Interviewer: The target is zinc finger C2H2 protein ECU02_0310 from Encephalitozoon cuniculi.

Target sequence: MPKSDTKQKKRRSNKNRLRIKRARLFGPKDIDQVKEDIESQKKIEYDPELPGGGHFYCCECDRHFITEKVLMEHKRSNPHRRRAKEVREVAHSQRDAEWAVGLT

Starting minibinder: SNYEEENRRRIRAYMFPLNGNYMAIRFRLPSARGVADVLRQFEPPPGIRMEFDPRRRTLTFTIPKILMEERAEEIQDFIRRVYRALRRLIEQQ

Co-folded model of the target and the binder:
């Protein structure tokens, strides 16, 4: 039998192998799906009216700070420590009251 | 509803990393009308790039990460002033 039939089979097999190699090189997600995942996960809401865009917040003192450094300095300060102690004491009393009436 | 109408007219703002050395702050605007004229009144601080895409209705500030800390007050004041000018524009429409 002529060798030409063998050549045609090899060419079709090679095309399938190329498709498989390309799929493995690019992985299970296509580039558009990866781009959407990155955008949805990396966007952080920013509020132009708040110091630091709203990202450096002390919930105990209800204050926003312009940078992480300034927030950390605040958290070491005496005004913050007093307020944090007050907040802990209120939370403890609420837990005790709930225990007394059987809510917990 | 009134809540949905207010939501459509809001300027939404996001922050995200760019190129490892830069941060982007992006405004999504409800309208492109008059925005270019308002933006002509502003000069971004040195090192900050401001780009408006009228088709996407996005305004993007590109900021070196080091400046975000070193010049935080100046940069945030600039962004806030641009934001407030755009809010006034949109509220008048």
């Amino acid at each position: 039998m002529p060798k030409s039939d063998t050549k045609q089979k090899k060419r079709r097999s090679n095309k399938n192998r190329l498709r498989i190699k390309r799929a493995r090189l690019f992985g299970p997600k296509d580039i558009d799906q990866v781009k959407e995942d990155i955008e949805s996960q990396k966007k952080i809401e920013y509020d132009p009216e708040l110091p630091g865009g709203g990202h450096f917040y002390c919930c105990e003192c209800d204050r926003h700070f312009i940078t992480e450094k300034v927030l950390m300095e605040h958290k070491r300060s005496n005004p913050h420590r007093r307020r944090a102690k007050e907040v802990r004491e209120v939370a403890h009393s609420q837990r005790d009251a709930e225990w007394a009436v059987g809510l917990t | 509803s009134n809540y949905e109408e207010e939501n459509r007219r809001r300027i939404r703002a996001y922050m995200f990393p760019l190129n490892g050395n830069y941060m982007a702050i992006r405004f999504r605007l409800p309208s492109a009308r008059g925005v270019a004229d308002v933006l002509r009144q502003f000069e971004p601080p040195p090192g900050i790039r401001m780009e408006f895409d009228p088709r996407r209705r996005t305004l993007t500030f590109t900021i070196p990460k080091i400046l975000m800390e070193e010049r935080a007050e100046e940069i945030q004041d600039f962004i806030r002033r641009v934001y407030r000018a755009l809010r006034r524009l949109i509220e008048q429409q």

Designer: Every structure and outcome here is predicted by computer, and none is measured in an experiment.

Interviewer: What does I25V+R55E+Q76H do to the binder?

Designer: It makes a far poorer predicted binder, so the starting design remains the parent. In the parent, Ile25 on strand 2 rests against target Tyr46, while Gln76 on helix 4 hydrogen-bonds to the backbone of target Gly52 and touches target Ile66. Binder Arg55, in a loop, has no lasting contact. The new design has no reliable placement, and no single swap can be blamed.

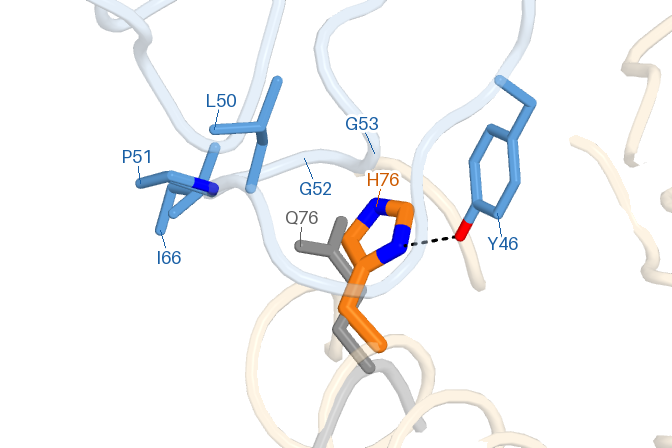
Q76H, with the old side chain gray, the new one orange, and target residues including Tyr46, Gly52 and Ile66 blue. These views use one predicted model apiece and draw its polar contacts as dashes; the description keeps to bonds found in a majority of the models.

Interviewer: And R56E?

Designer: The modelled interaction gets stronger, and this becomes the parent. Neither arginine nor glutamate at this loop position keeps contact with the target. Elsewhere, binder Met15 gains packing against target Ile44, but the contacts don't show how reversing the charge helps.

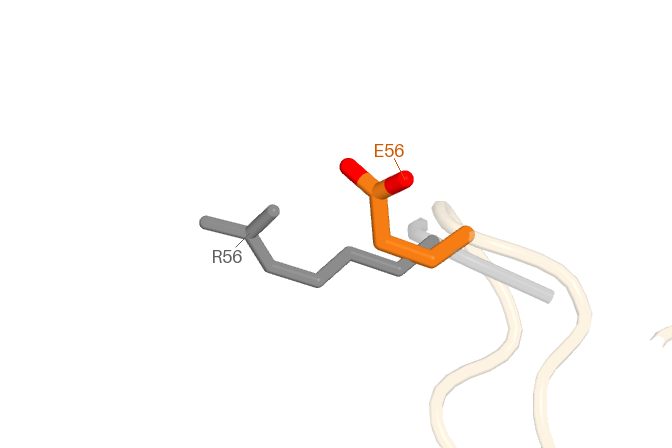
R56E, with no target residue near enough to draw.

Interviewer: How does A72M+R80I fare?

Designer: It is far inferior by the score. On the parent's helix 4, Ala72 sits against target Ile66, and Arg80 grazes target Pro48 and Glu49. The new design finds no dependable pose. Methionine may be too large for alanine's space, though the swaps aren't separated.

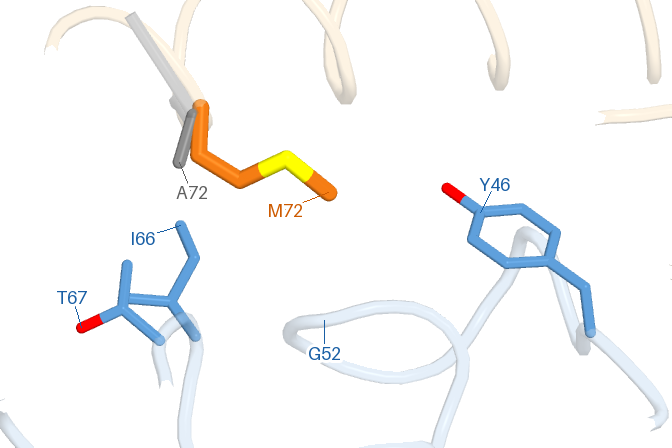
A72M with target Tyr46, Gly52, Ile66 and Thr67.

Interviewer: What about F16D+Q76V+I79M?

Designer: The modelled interaction gets much weaker. The parent's Phe16, on strand 1, lies against target Lys43, and its Ile79, on helix 4, brushes target Tyr46. Its Gln76 now hydrogen-bonds to the target backbone at both Gly52 and Ile66. A valine side chain cannot make those bonds, which may contribute, but the new placement is too uncertain to read.

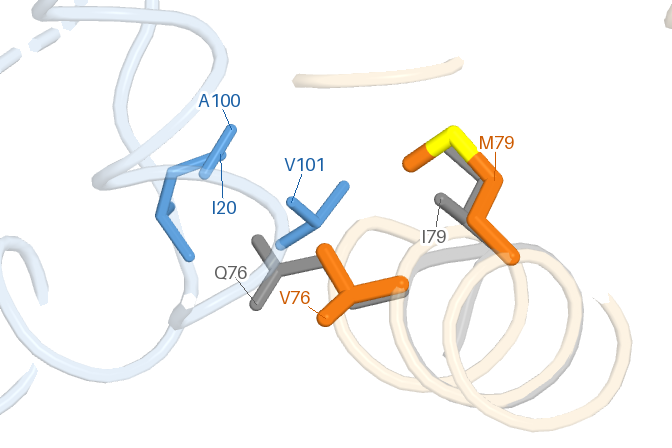
Q76V+I79M with target Ile20, Ala100 and Val101.

Interviewer: What comes of A13I+Q76L?

Designer: A much poorer predicted binder, with no settled pose. The parent's Ala13, on strand 1, pairs backbone to backbone with target Tyr46 and nestles against that residue and target Pro48. Isoleucine could crowd this pairing, while leucine removes the hydrogen-bonding amide of binder Gln76. Either could be responsible.

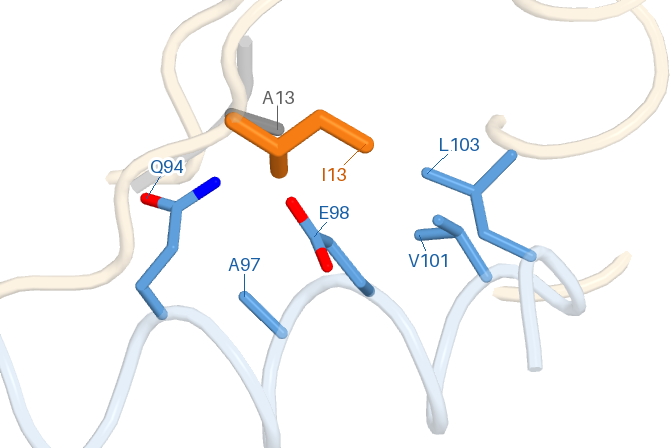
A13I with target Gln94, Ala97, Glu98, Val101 and Leu103.

Interviewer: And F16W+I25F+R80I?

Designer: By the score, it is far inferior. The first two swaps enlarge side chains that meet target Lys43 and Tyr46, and the third removes a positive charge near target Glu49. Crowding is plausible, but there is no trustworthy pose to confirm it.

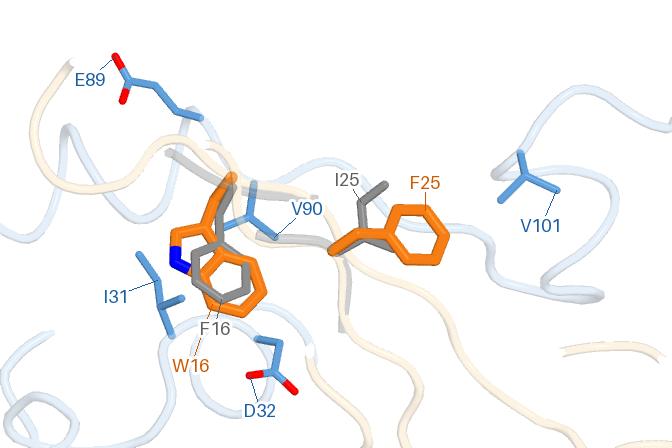
F16W+I25F with target Ile31, Asp32, Glu89, Val90 and Val101.

Interviewer: What happens with A72F+E73V?

Designer: The modelled interaction gets far weaker. Binder Ala72 and Glu73 both lean on target Ile66 from helix 4. Greasier side chains might seem to suit an isoleucine, yet this design cannot be placed with confidence. Shape may matter more here than added hydrophobicity.

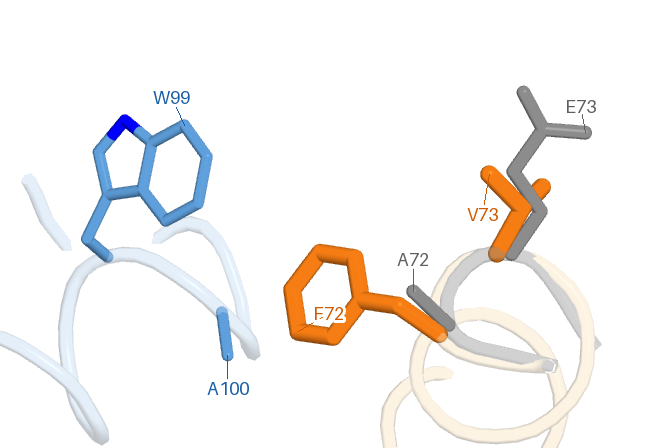
A72F+E73V with target Trp99 and Ala100.

Interviewer: What does Q76V do alone?

Designer: It gives a far poorer predicted binder, with no reliable pose. This isolates binder position 76. Glutamine reaches the backbone of target Gly52 and Ile66 with its amide, whereas valine is short, branched and nonpolar. Losing those hydrogen bonds is a likely cause.

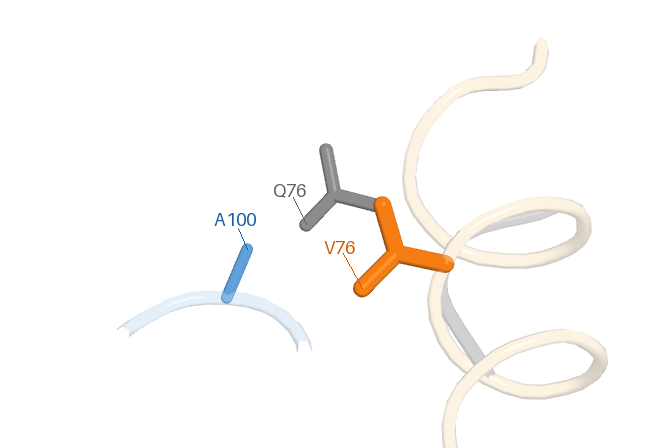
Q76V with target Ala100.

Interviewer: And R80V?

Designer: It is about level by the score, so the parent stays. Valine packs against target Pro48 and Glu49, which arginine only skims, and binder Pro17 and Met23 pick up target Pro2. Binder Gln76 trades its bond to the target backbone at Ile66 for one at Pro48, and binder Met15 loses its packing with target Ile44. Gains and losses may cancel.

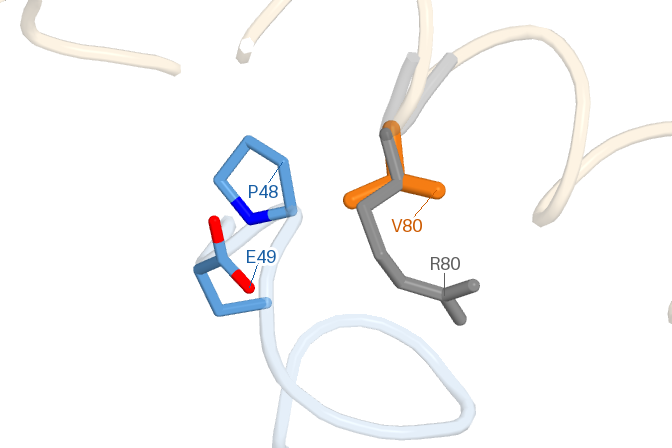
R80V with target Pro48 and Glu49.

Interviewer: How about M15I+L59V?

Designer: That design is a better predicted binder and becomes the parent. The pose shifts. On strand 1, binder Ile15 keeps methionine's backbone bond to target Ile44 and its packing against target Ile44 and Tyr46, and adds target His55. Branched isoleucine suits a strand and may fit this patch more snugly. Binder position 59, on strand 4, has no steady contact before or after, but could share the credit.

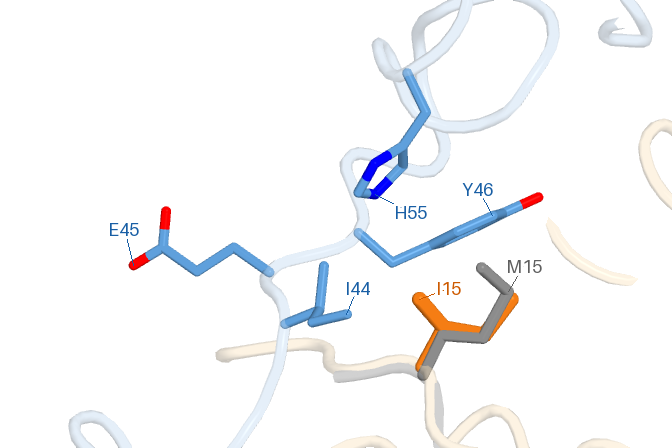
M15I with target Ile44, Glu45, Tyr46 and His55.

Interviewer: What does N7E+G20E+I66V do?

Designer: It is superior by the score and is carried forward as the parent. These binder positions lie in helix 1, a loop and helix 3, and none holds a target contact with either side chain. The binder becomes more negative and the pose moves, but direct contacts don't explain the gain.

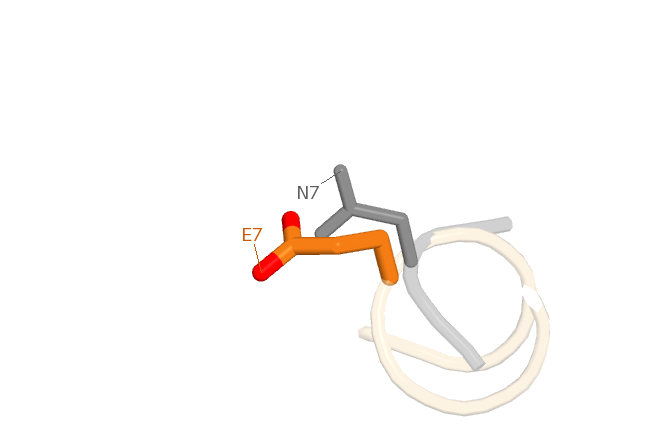
N7E, with no target residue near enough to draw.

Interviewer: What about Q76H by itself?

Designer: The modelled interaction gets much weaker. Histidine hydrogen-bonds to target Tyr46 and presses against it and target Gly52, but glutamine's bonds to the target backbone are gone. As the pose shifts, binder Tyr14 loses target Ile44, and binder Phe27 and Arg80 lose target Pro48. Binder Arg10 gains a salt bridge with target Glu45, and binder Phe16 and Leu18 reach target Val34, apparently without making up the loss.

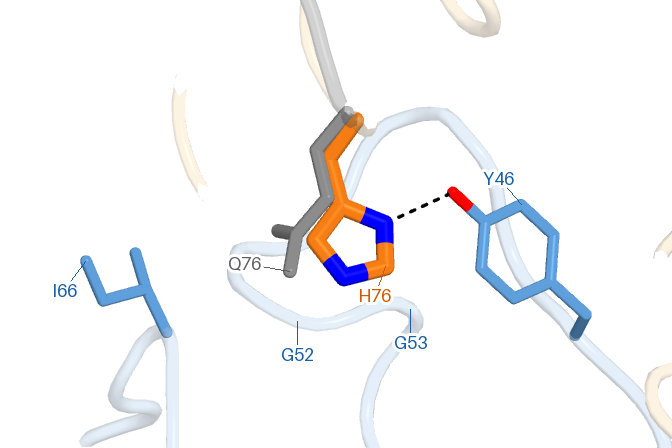
Q76H with target Tyr46, Gly52, Gly53 and Ile66.

Interviewer: And A13W+Y14N+R84W?

Designer: It is a far poorer predicted binder. In the parent, Ala13 sits close against target Tyr46, Tyr14 lies along target Lys43, Ile44 and Glu45, and Arg84 on helix 4 forms a salt bridge with target Glu49. The swaps add bulk to strand 1, remove its tyrosine ring and take away the bridging charge. With no dependable pose, their shares are unknown.

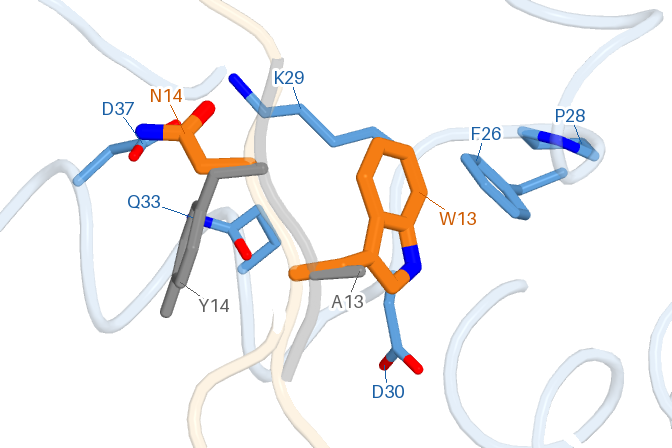
A13W+Y14N with target Phe26, Pro28, Lys29, Asp30, Gln33 and Asp37.

Interviewer: How does E69W+Q76F+R87N turn out?

Designer: Far inferior by the score, and its placement is uncertain. The parent's Glu69, on helix 3, only brushes target Thr67 and Lys69, while its Arg87, on helix 4, forms a salt bridge with target Glu49. Asparagine lacks that charge, and phenylalanine cannot replace glutamine's hydrogen bonds, so both are suspects.

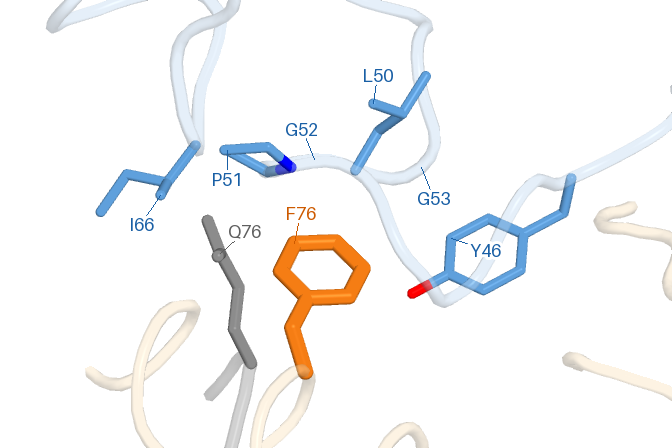
Q76F with target Tyr46, Leu50, Pro51, Gly52, Gly53 and Ile66.

Interviewer: What about I15R+P17D?

Designer: The modelled interaction gets weaker. Binder Arg15 keeps the backbone bond to target Ile44 and still touches target Tyr46, but loses the packing against target Ile44 and His55. Further along strand 1, Asp17 makes a backbone hydrogen bond with target Gln41, where proline has no steady contact. Binder Leu18 and Glu20 also gain contacts, but binder Tyr14 loses target Ile44, and binder Arg87 loses its salt bridge. Those losses may outweigh the gains, though neither swap is isolated.

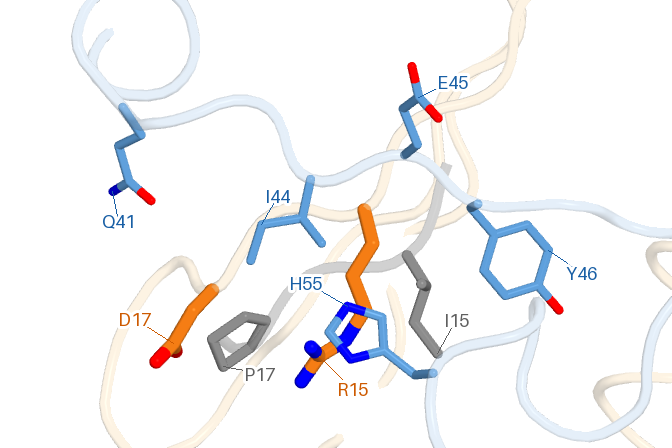
I15R+P17D with target Gln41, Ile44, Glu45, Tyr46 and His55.

Interviewer: And Q76D?

Designer: This is a poorer predicted binder, though the drop is smaller than with valine or histidine. Aspartate keeps the bond to the backbone of target Gly52 but merely rests against target Ile66. Binder Arg80 leaves target Pro48 and Glu49, despite gains elsewhere, such as a hydrogen bond from binder Tyr14 to target Lys43. The shorter polar side chain seems to do only part of glutamine's job.

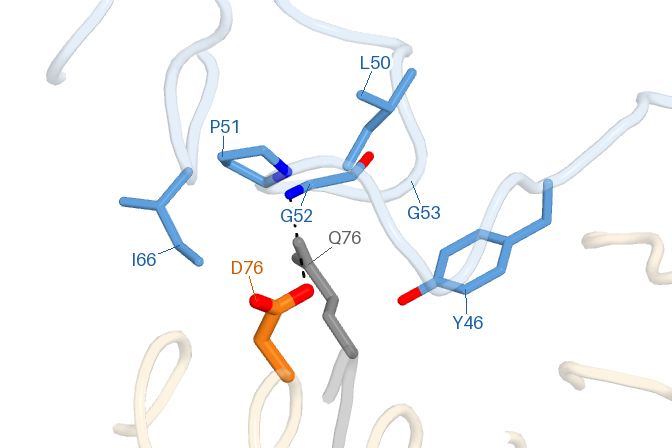
Q76D with target Tyr46, Leu50, Pro51, Gly52, Gly53 and Ile66.

Interviewer: What does A13V+Q76K give?

Designer: A design far inferior by the score, with no convincing pose. Valine adds bulk where alanine meets target Tyr46 and Pro48, and lysine puts a longer, charged chain in place of the amide that bonds to the target backbone. Either might spoil the fit.

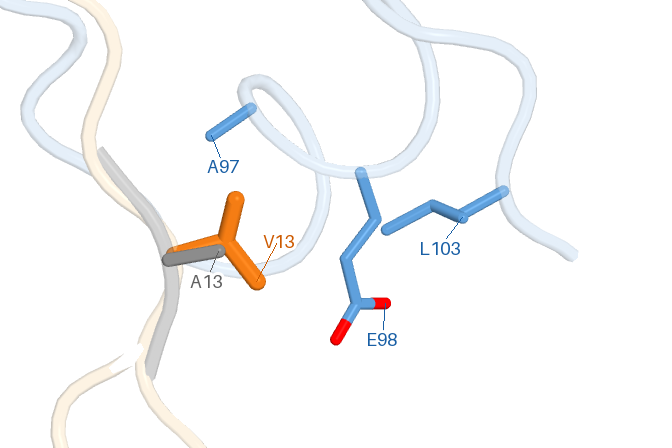
A13V with target Ala97, Glu98 and Leu103.

Interviewer: Which design is best overall?

Designer: The one carrying N7E+M15I+G20E+R56E+L59V+I66V. It is a far better predicted binder than the start, with moderate confidence in its modelled interface.

Its sequence: SNYEEEERRRIRAYIFPLNENYMAIRFRLPSARGVADVLRQFEPPPGIRMEFDPRERTVTFTIPKVLMEERAEEIQDFIRRVYRALRRLIEQQ

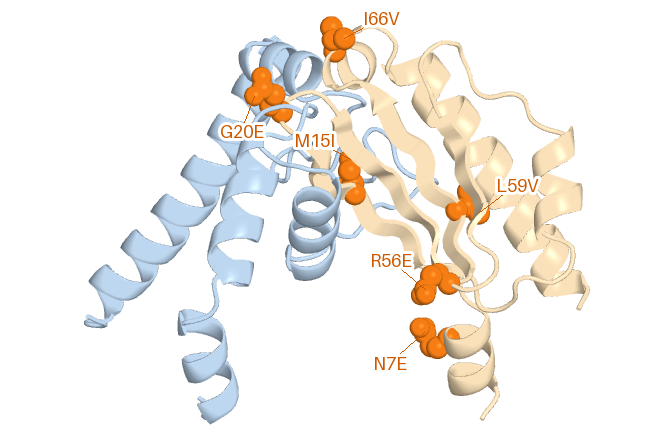
The whole final complex, with the target pale blue, the binder pale orange and side chains that differ from the start as orange spheres.

Interviewer: So what does this target want from a binder?

Designer: The predictions favor a strand that pairs with the target backbone at Ile44 and Tyr46. On the binder, that means small Ala13, aromatic Tyr14 and hydrophobic Ile15, supported by Ile25 against target Tyr46 and Phe27 against target Pro48. These preferences rest on contacts and combined swaps, so they are tentative.

The clearest preference is for binder Gln76, whose amide bonds to the backbone of target Gly52 and Ile66. Valine, histidine and aspartate each weaken the modelled interaction there. On the same helix, the predictions favor keeping small Ala72 against target Ile66, Tyr83 over target Pro48 and Glu49, and positive Arg84 and Arg87 beside that glutamate. Binder position 80 accepts arginine or valine.

Added negative charge away from the interface accompanies two of the gains, for reasons the contacts leave open. The predictions argue against replacing binder Gln76 and, less certainly, against enlarging binder Ala13 or Ala72, placing arginine at binder position 15, or giving up the salt bridges to target Glu49.